An arginine, long and positively charged, stands among leucines on a largely helical face of the anti-sigma factor antagonist from a Gammaproteobacteria bacterium. That face is the target of a 72-residue minibinder. All structures and binding changes here come from computation, and none has been measured.

Target: MTVWRTRNEPDRHRARRSNARHATPAVLGLTCRQEAPMEIATERDGGTLLLTVSGRIDGLNAHEFQDSATGAIEDADGHVILDFENVSYISSAGLRAVLLIAKTVRERHAQFAVCSLTKLVDEVFRISGFDNIVPIHETRAAAVAAAQR

Starting binder: SSVRERFLELYEFLSPEARKFMLEFVKKNGKLTPSNIIEAFLQLEYLGYDISPKAIKIIDKFKKEFLEKENQ

Predicted structure:
């Protein structure tokens, strides 16, 4: 049943106002288009690798996420932090990807942490028990401070 | 199926050392719950135990059913 698709067809003018407007992000989600790409930004300071992840992590991109994050790790990185401030959703496949990244970091004898979980993502981590496996910090600043001790 | 049935199904595909870990984990945590099973398998994978592809598939389906139901 896809009646709303015709309401939001690309050339329909309920989107007119301007065609490609910001005004329809929820509608884009209903049409099953990927809303925002998953992205990872890399920063490094003093032996700490900070990976800022954005978007949604699901079964379609979990392997790409894992490969990108582990590929960013260098021998000099003693601490690896995943910053999830801009992650709006994580599936069970995404959670497994985070776990496997953490395992890779441990095998390289480095330390791993996650920070800045949104409420929804935090609930997934907590009910799965992930918070008993790796450190989770409220903020990026707290995670970085812990890494510098 | 029930939490106990899912645990026994997964347990069958574990190595002897992973089975020992699982029994000790369940004993330490008391009740056999979906969350405890999920955490136990996260710990097994994190610690590097060999887990068969079949067991991984079964636990991934269980995690999807439980975690996504609870977050709806």
């Amino acid at each position: 049943m896809t009646v709303w698709r015709t309401r939001n067809e690309p050339d329909r003018h309920r989107a007119r106002r301007s065609n490609a407007r910001h005004a329809t992000p929820a509608v884009l989600g209903l049409t099953c288009r990927q809303e925002a790409p998953m992205e990872i930004a890399t920063e490094r300071d003093g032996g700490t690798l900070l990976l800022t992840v954005s978007g949604r992590i699901d079964g379609l991109n979990a392997h790409e996420f894992q490969d990108s994050a582990t590929g960013a790790i260098e021998d000099a990185d003693g601490h690896v932090i995943l910053d999830f401030e801009n992650v709006s959703y994580i599936s069970s496949a995404g959670l497994r990807a985070v776990l496997l990244i953490a395992k890779t970091v441990r095998e390289r004898h480095a330390q791993f942490a996650v920070c800045s979980l949104t409420k929804l993502v935090d609930e997934v981590f907590r009910i799965s028990g992930f918070d008993n496996i790796v450190p989770i910090h409220e903020t990026r600043a707290a995670a970085v401070a812990a890494a510098q001790r | 199926s029930s939490v106990r049935e899912r645990f026994l199904e997964l347990y069958e595909f574990l190595s002897p050392e992973a089975r020992k870990f699982m029994l000790e984990f369940v004993k330490k945590n008391g009740k056999l719950t979906p969350s405890n099973i999920i955490e136990a398998f996260l710990q097994l994978e994190y610690l590097g135990y060999d887990i068969s592809p079949k067991a991984i598939k079964i636990i991934d389906k269980f995690k999807k059913e439980f975690l996504e139901k609870e977050n709806q």

Each design applies swaps to the running best binder and is compared with it. At the start, the binder's third helix makes most of the contacts.

What does S to G at position 35, in the third helix, do?

Result: Predicted affinity falls. The serine hydrogen-bonds to the backbone of target I127, whereas the glycine design cannot be placed reliably. Losing that bond or loosening the helix could be responsible.

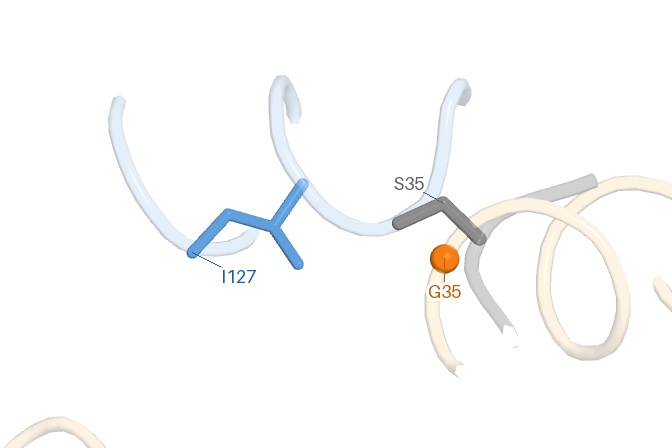
S to G at position 35 near target I127, with the old side chain gray, the new one orange and target residues blue. Only one of the repeated predictions is pictured each time, with dashes for its possible hydrogen bonds; the text goes by what most predictions agree on, which may be fewer bonds.

How does K to L at position 63, in the fourth helix, fare?

Result: Predicted binding is greatly improved. Lysine only grazes target S92 and R96, while leucine settles against S92, and binder L67 gains target S92 and V124. Binder E45 and Y46 lose some contact with the target's arginines. Removing a positive charge near R96 may help the fourth helix lie closer. This becomes the running best.

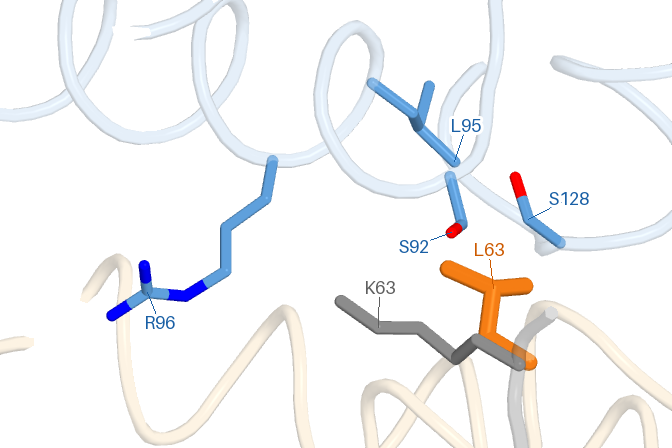
K to L at position 63, with target S92, L95, R96 and S128.

What about G to Q at position 48, in the loop after the third helix?

Result: Predicted affinity drops sharply, and no dependable complex emerges. Glycine's faint contact with target K103 explains little; the turn may need a backbone shape that glycine adopts easily.

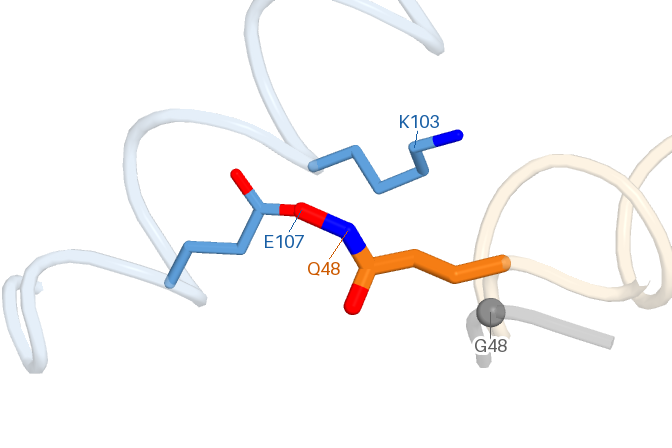
G to Q at position 48, with target K103 and E107.

What comes of combining E to R at position 39, E to L at 45, L to F at 47 and E to I at 70?

Result: The predicted effect is strongly negative, and the binder's placement becomes uncertain. The glutamates had supplied a hydrogen bond to target N132 (E39), a salt bridge to R96 (E45) and contact with I127 (E70), while binder L47 only brushed target R106. No single swap can be blamed.

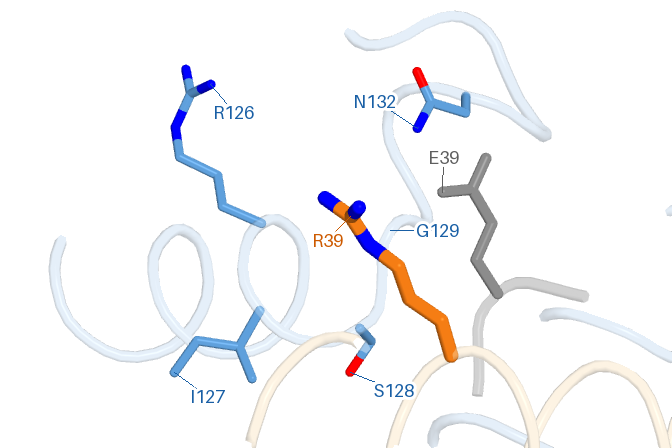
E to R at position 39, with target R126, I127, S128, G129 and N132.

How does N to L at position 71, near the binder's end, compare?

Result: This swap is expected to enhance affinity. Asparagine hardly reaches target L120, but leucine lies against E123 and I127, probably extending the nonpolar cover over I127. Binder L63 also gains target L95, although binder L42 loses S128. The swap is carried forward.

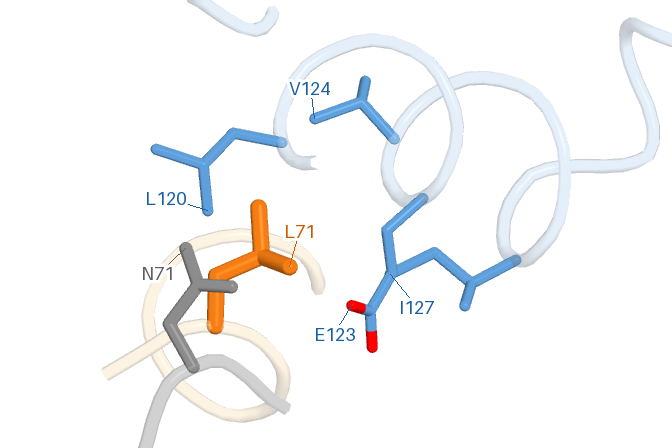
N to L at position 71, with target L120, E123, V124 and I127.

What happens with N to V at position 36, L to M at 42, Y to F at 46 and I to F at 59?

Result: Predicted affinity rises. Flexible M42 keeps leucine's contacts with target L99 and I133 and adds S128 and F130. F46 meets the same target residues as tyrosine: L99, A102, K103, R106 and I133. Positions 36 and 59 make no lasting contact before or after. A fuller fit at 42 is plausible, but the credit cannot be divided. All four swaps join the running best.

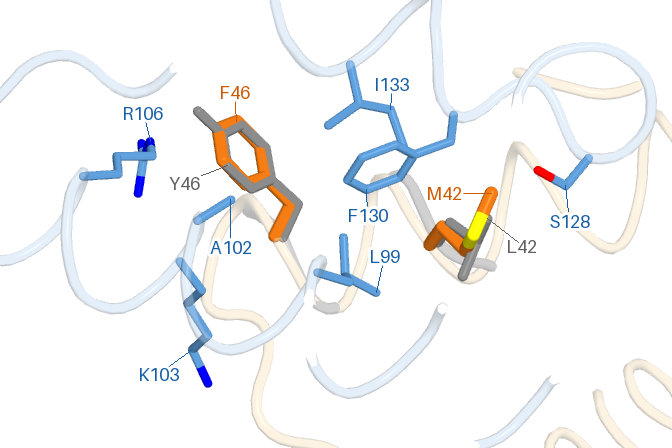
Y to F at position 46 and L to M at 42, with target residues including L99, R106, F130 and I133.

What follows from L to R at position 67, in the fourth helix?

Result: Predicted binding is much reduced, with no trustworthy arrangement of the pair. Leucine sits against target S92, V124 and I127, a mostly nonpolar spot that probably accommodates a bulky, charged group poorly.

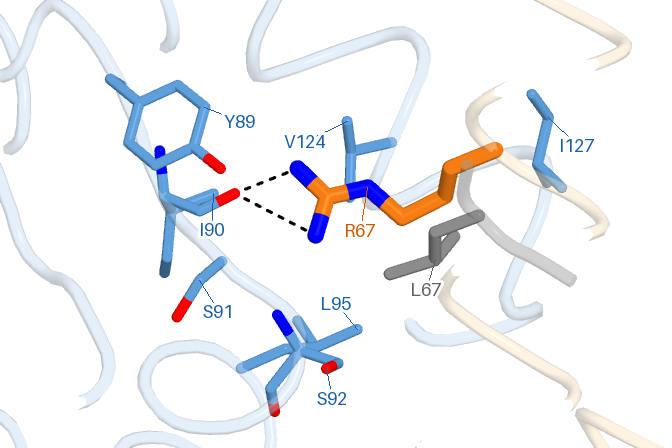
L to R at position 67, with target residues including S92, L95, V124 and I127.

What does E to L at position 39 do?

Result: The swap is expected to reduce affinity. Leucine keeps glutamate's contacts with target G129 and N132 and adds I133, but cannot hydrogen-bond to N132. That loss seems to outweigh both the added contact and a new backbone hydrogen bond between binder L47 and target R106.

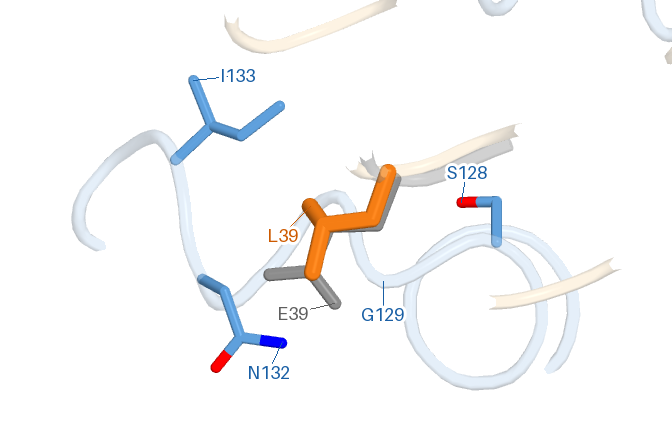
E to L at position 39, with target S128, G129, N132 and I133.

How do F to W at position 46, L to D at 47, F to I at 66 and L to A at 71 work together?

Result: Predicted affinity falls steeply. Tryptophan adds target V134 and a backbone hydrogen bond to R106, but D47 makes no lasting contact, I66 nearly loses target I127, and A71 loses E123 and I127. Binder E39 and M42 also shed contacts, while E45 and I56 gain some. Uncovering I127 may contribute, though the swaps cannot be judged separately.

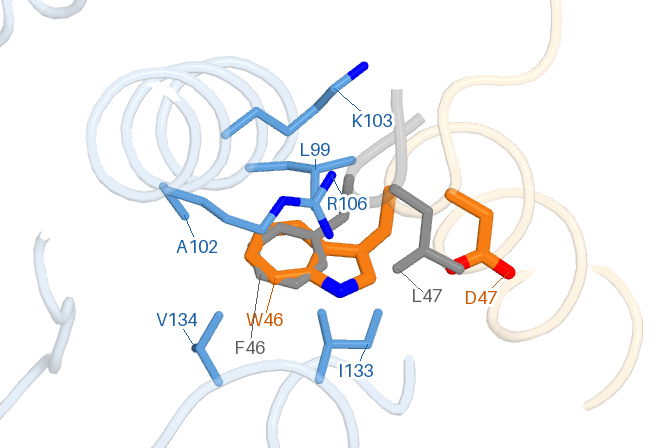
F to W at position 46 and L to D at 47, with target residues including L99, R106, I133 and V134.

What about K to E at position 64, in the fourth helix?

Result: Predicted binding is essentially unchanged. Both side chains merely skim target S92, so the charge here seems to matter little. The running best stays.

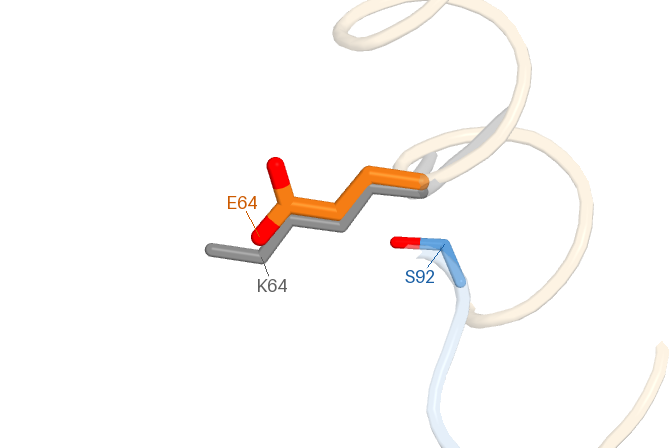
K to E at position 64, with target S92.

How does E to Q at position 45 fare?

Result: The predicted effect is large and negative. Glutamate forms a salt bridge with target R96 and touches L100; glutamine gives up both and rests against L99. Since the two are similar in size, the missing charge is the likely cause.

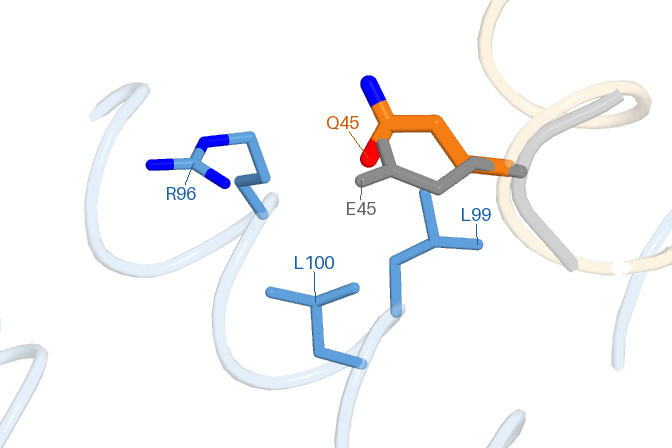
E to Q at position 45, with target R96, L99 and L100.

What happens with F to V at position 66?

Result: Predicted affinity declines. The phenylalanine ring leans on target I127, which the shorter valine scarcely reaches. Binder M42 also loses target S128. Binder S35 bonding to the I127 backbone and L71 reaching target L120 apparently do not compensate.

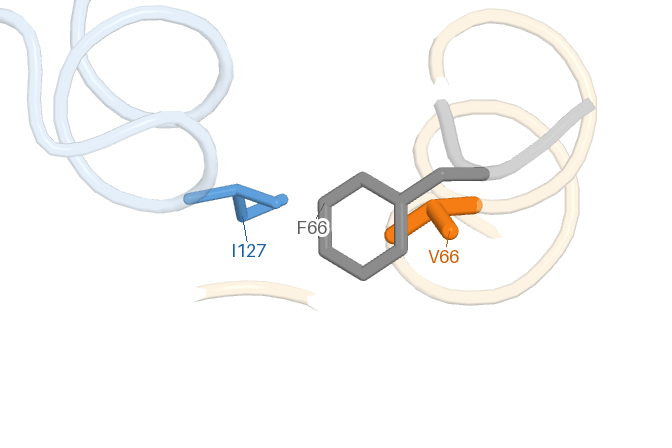
F to V at position 66, with target I127.

What does L to Q at position 63 do?

Result: Predicted binding is reduced. Glutamine keeps target S92 but loses L95, and binder E45 slips off target L100, although binder S35 regains its bond to I127. With lysine also faring worse than leucine, this position appears to prefer a nonpolar side chain.

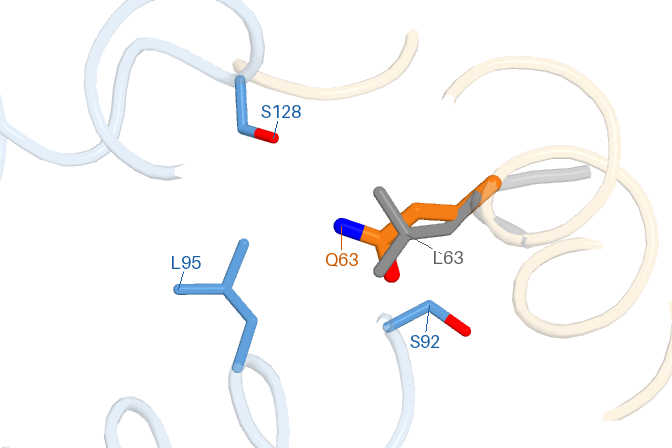
L to Q at position 63, with target S92, L95 and S128.

How does E to D at position 39 compare?

Result: Predicted affinity falls sharply. Aspartate keeps the charge and the hydrogen bond to target N132, but no longer fits snugly against G129 and N132. Leucine kept that fit and cost less, which suggests that reach matters here as well as hydrogen bonding.

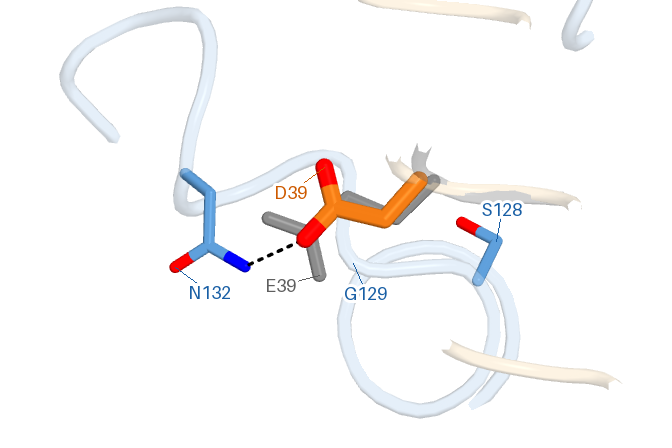
E to D at position 39, with target S128, G129 and N132.

What comes of F to A at position 46?

Result: The swap is expected to reduce affinity greatly, and the binder's position becomes doubtful. The ring lies between target L99, A102, I133 and the long side chains of K103 and R106. Alanine's methyl group presumably leaves that space unfilled.

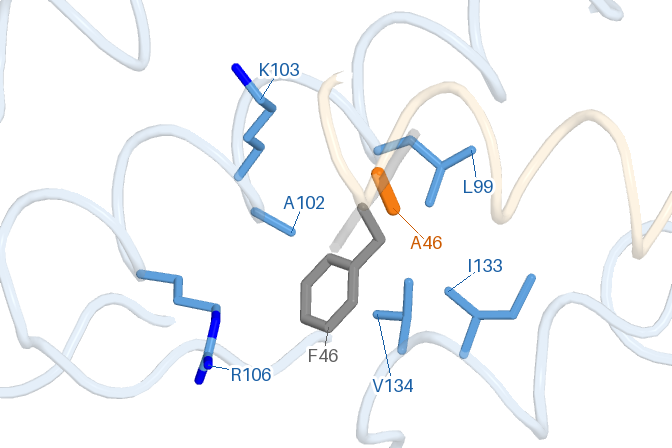
F to A at position 46, with target residues including L99, A102, K103, R106 and I133.

What about L to E at position 67?

Result: Predicted binding is much reduced. Glutamate hydrogen-bonds to target Y89 and S92 and touches S91, but abandons V124 and I127. Nearby contacts shift too: binder L63 loses target L95, E70 loses I127, and L71 trades E123 for V124. Both charges fare poorly at 67, so nonpolar contact probably counts for more than the new bonds.

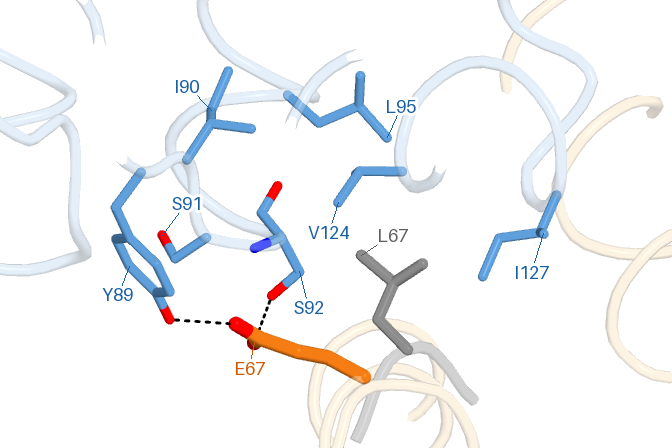
L to E at position 67, with target residues including Y89, S92, V124 and I127.

What follows from K to E at position 28, I to V at 38, L to M at 44 and K to E at 54?

Result: Predicted affinity holds about level. Valine touches target S128 just as isoleucine does, and the other positions make no lasting contact either way. These swaps are not kept.

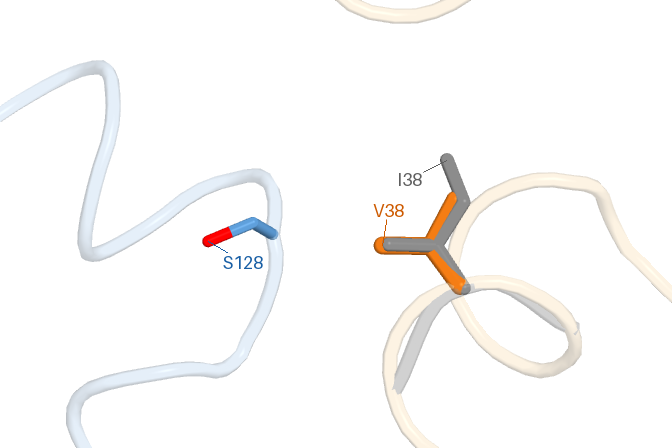
I to V at position 38, with target S128.

The best design overall carries V36, M42, F46, F59, L63 and L71, and its predicted binding is far better than at the start, with a confidently modelled interface.

Final binder: SSVRERFLELYEFLSPEARKFMLEFVKKNGKLTPSVIIEAFMQLEFLGYDISPKAIKIFDKFLKEFLEKELQ

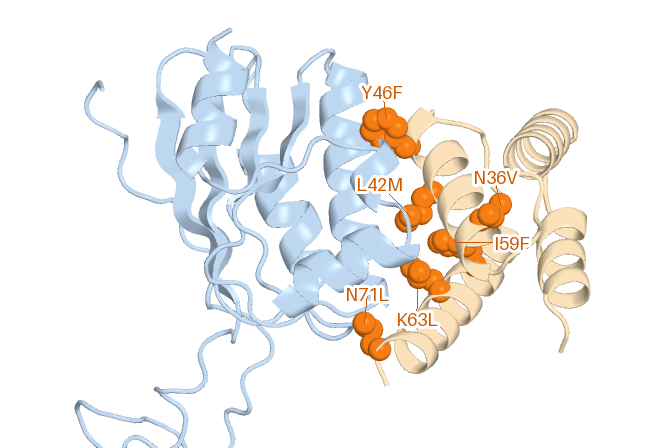
The final complex, with the target pale blue, the binder pale orange and side chains that differ from the start as orange spheres.

The predictions favor nonpolar contact from two helices, supported by well-placed acids. On the binder's third helix, that means an aromatic ring at 46 between target L99, K103, R106 and I133, with methionine at 42 reaching F130, though the methionine is never tested alone. On the fourth, it means leucine at 63 against target S92 and L95, leucine at 67 against V124 and I127, and phenylalanine at 66 and leucine at 71 around I127.

They also favor glutamate at 45 for target R96, which pairs with binder D60 as well, and glutamate at 39 for its reach and hydrogen bond to target N132. They argue against charge at 67, polar side chains at 63, shortening 39, 46 or 66, neutralizing 45, glycine at 35 and glutamine in place of the loop glycine at 48.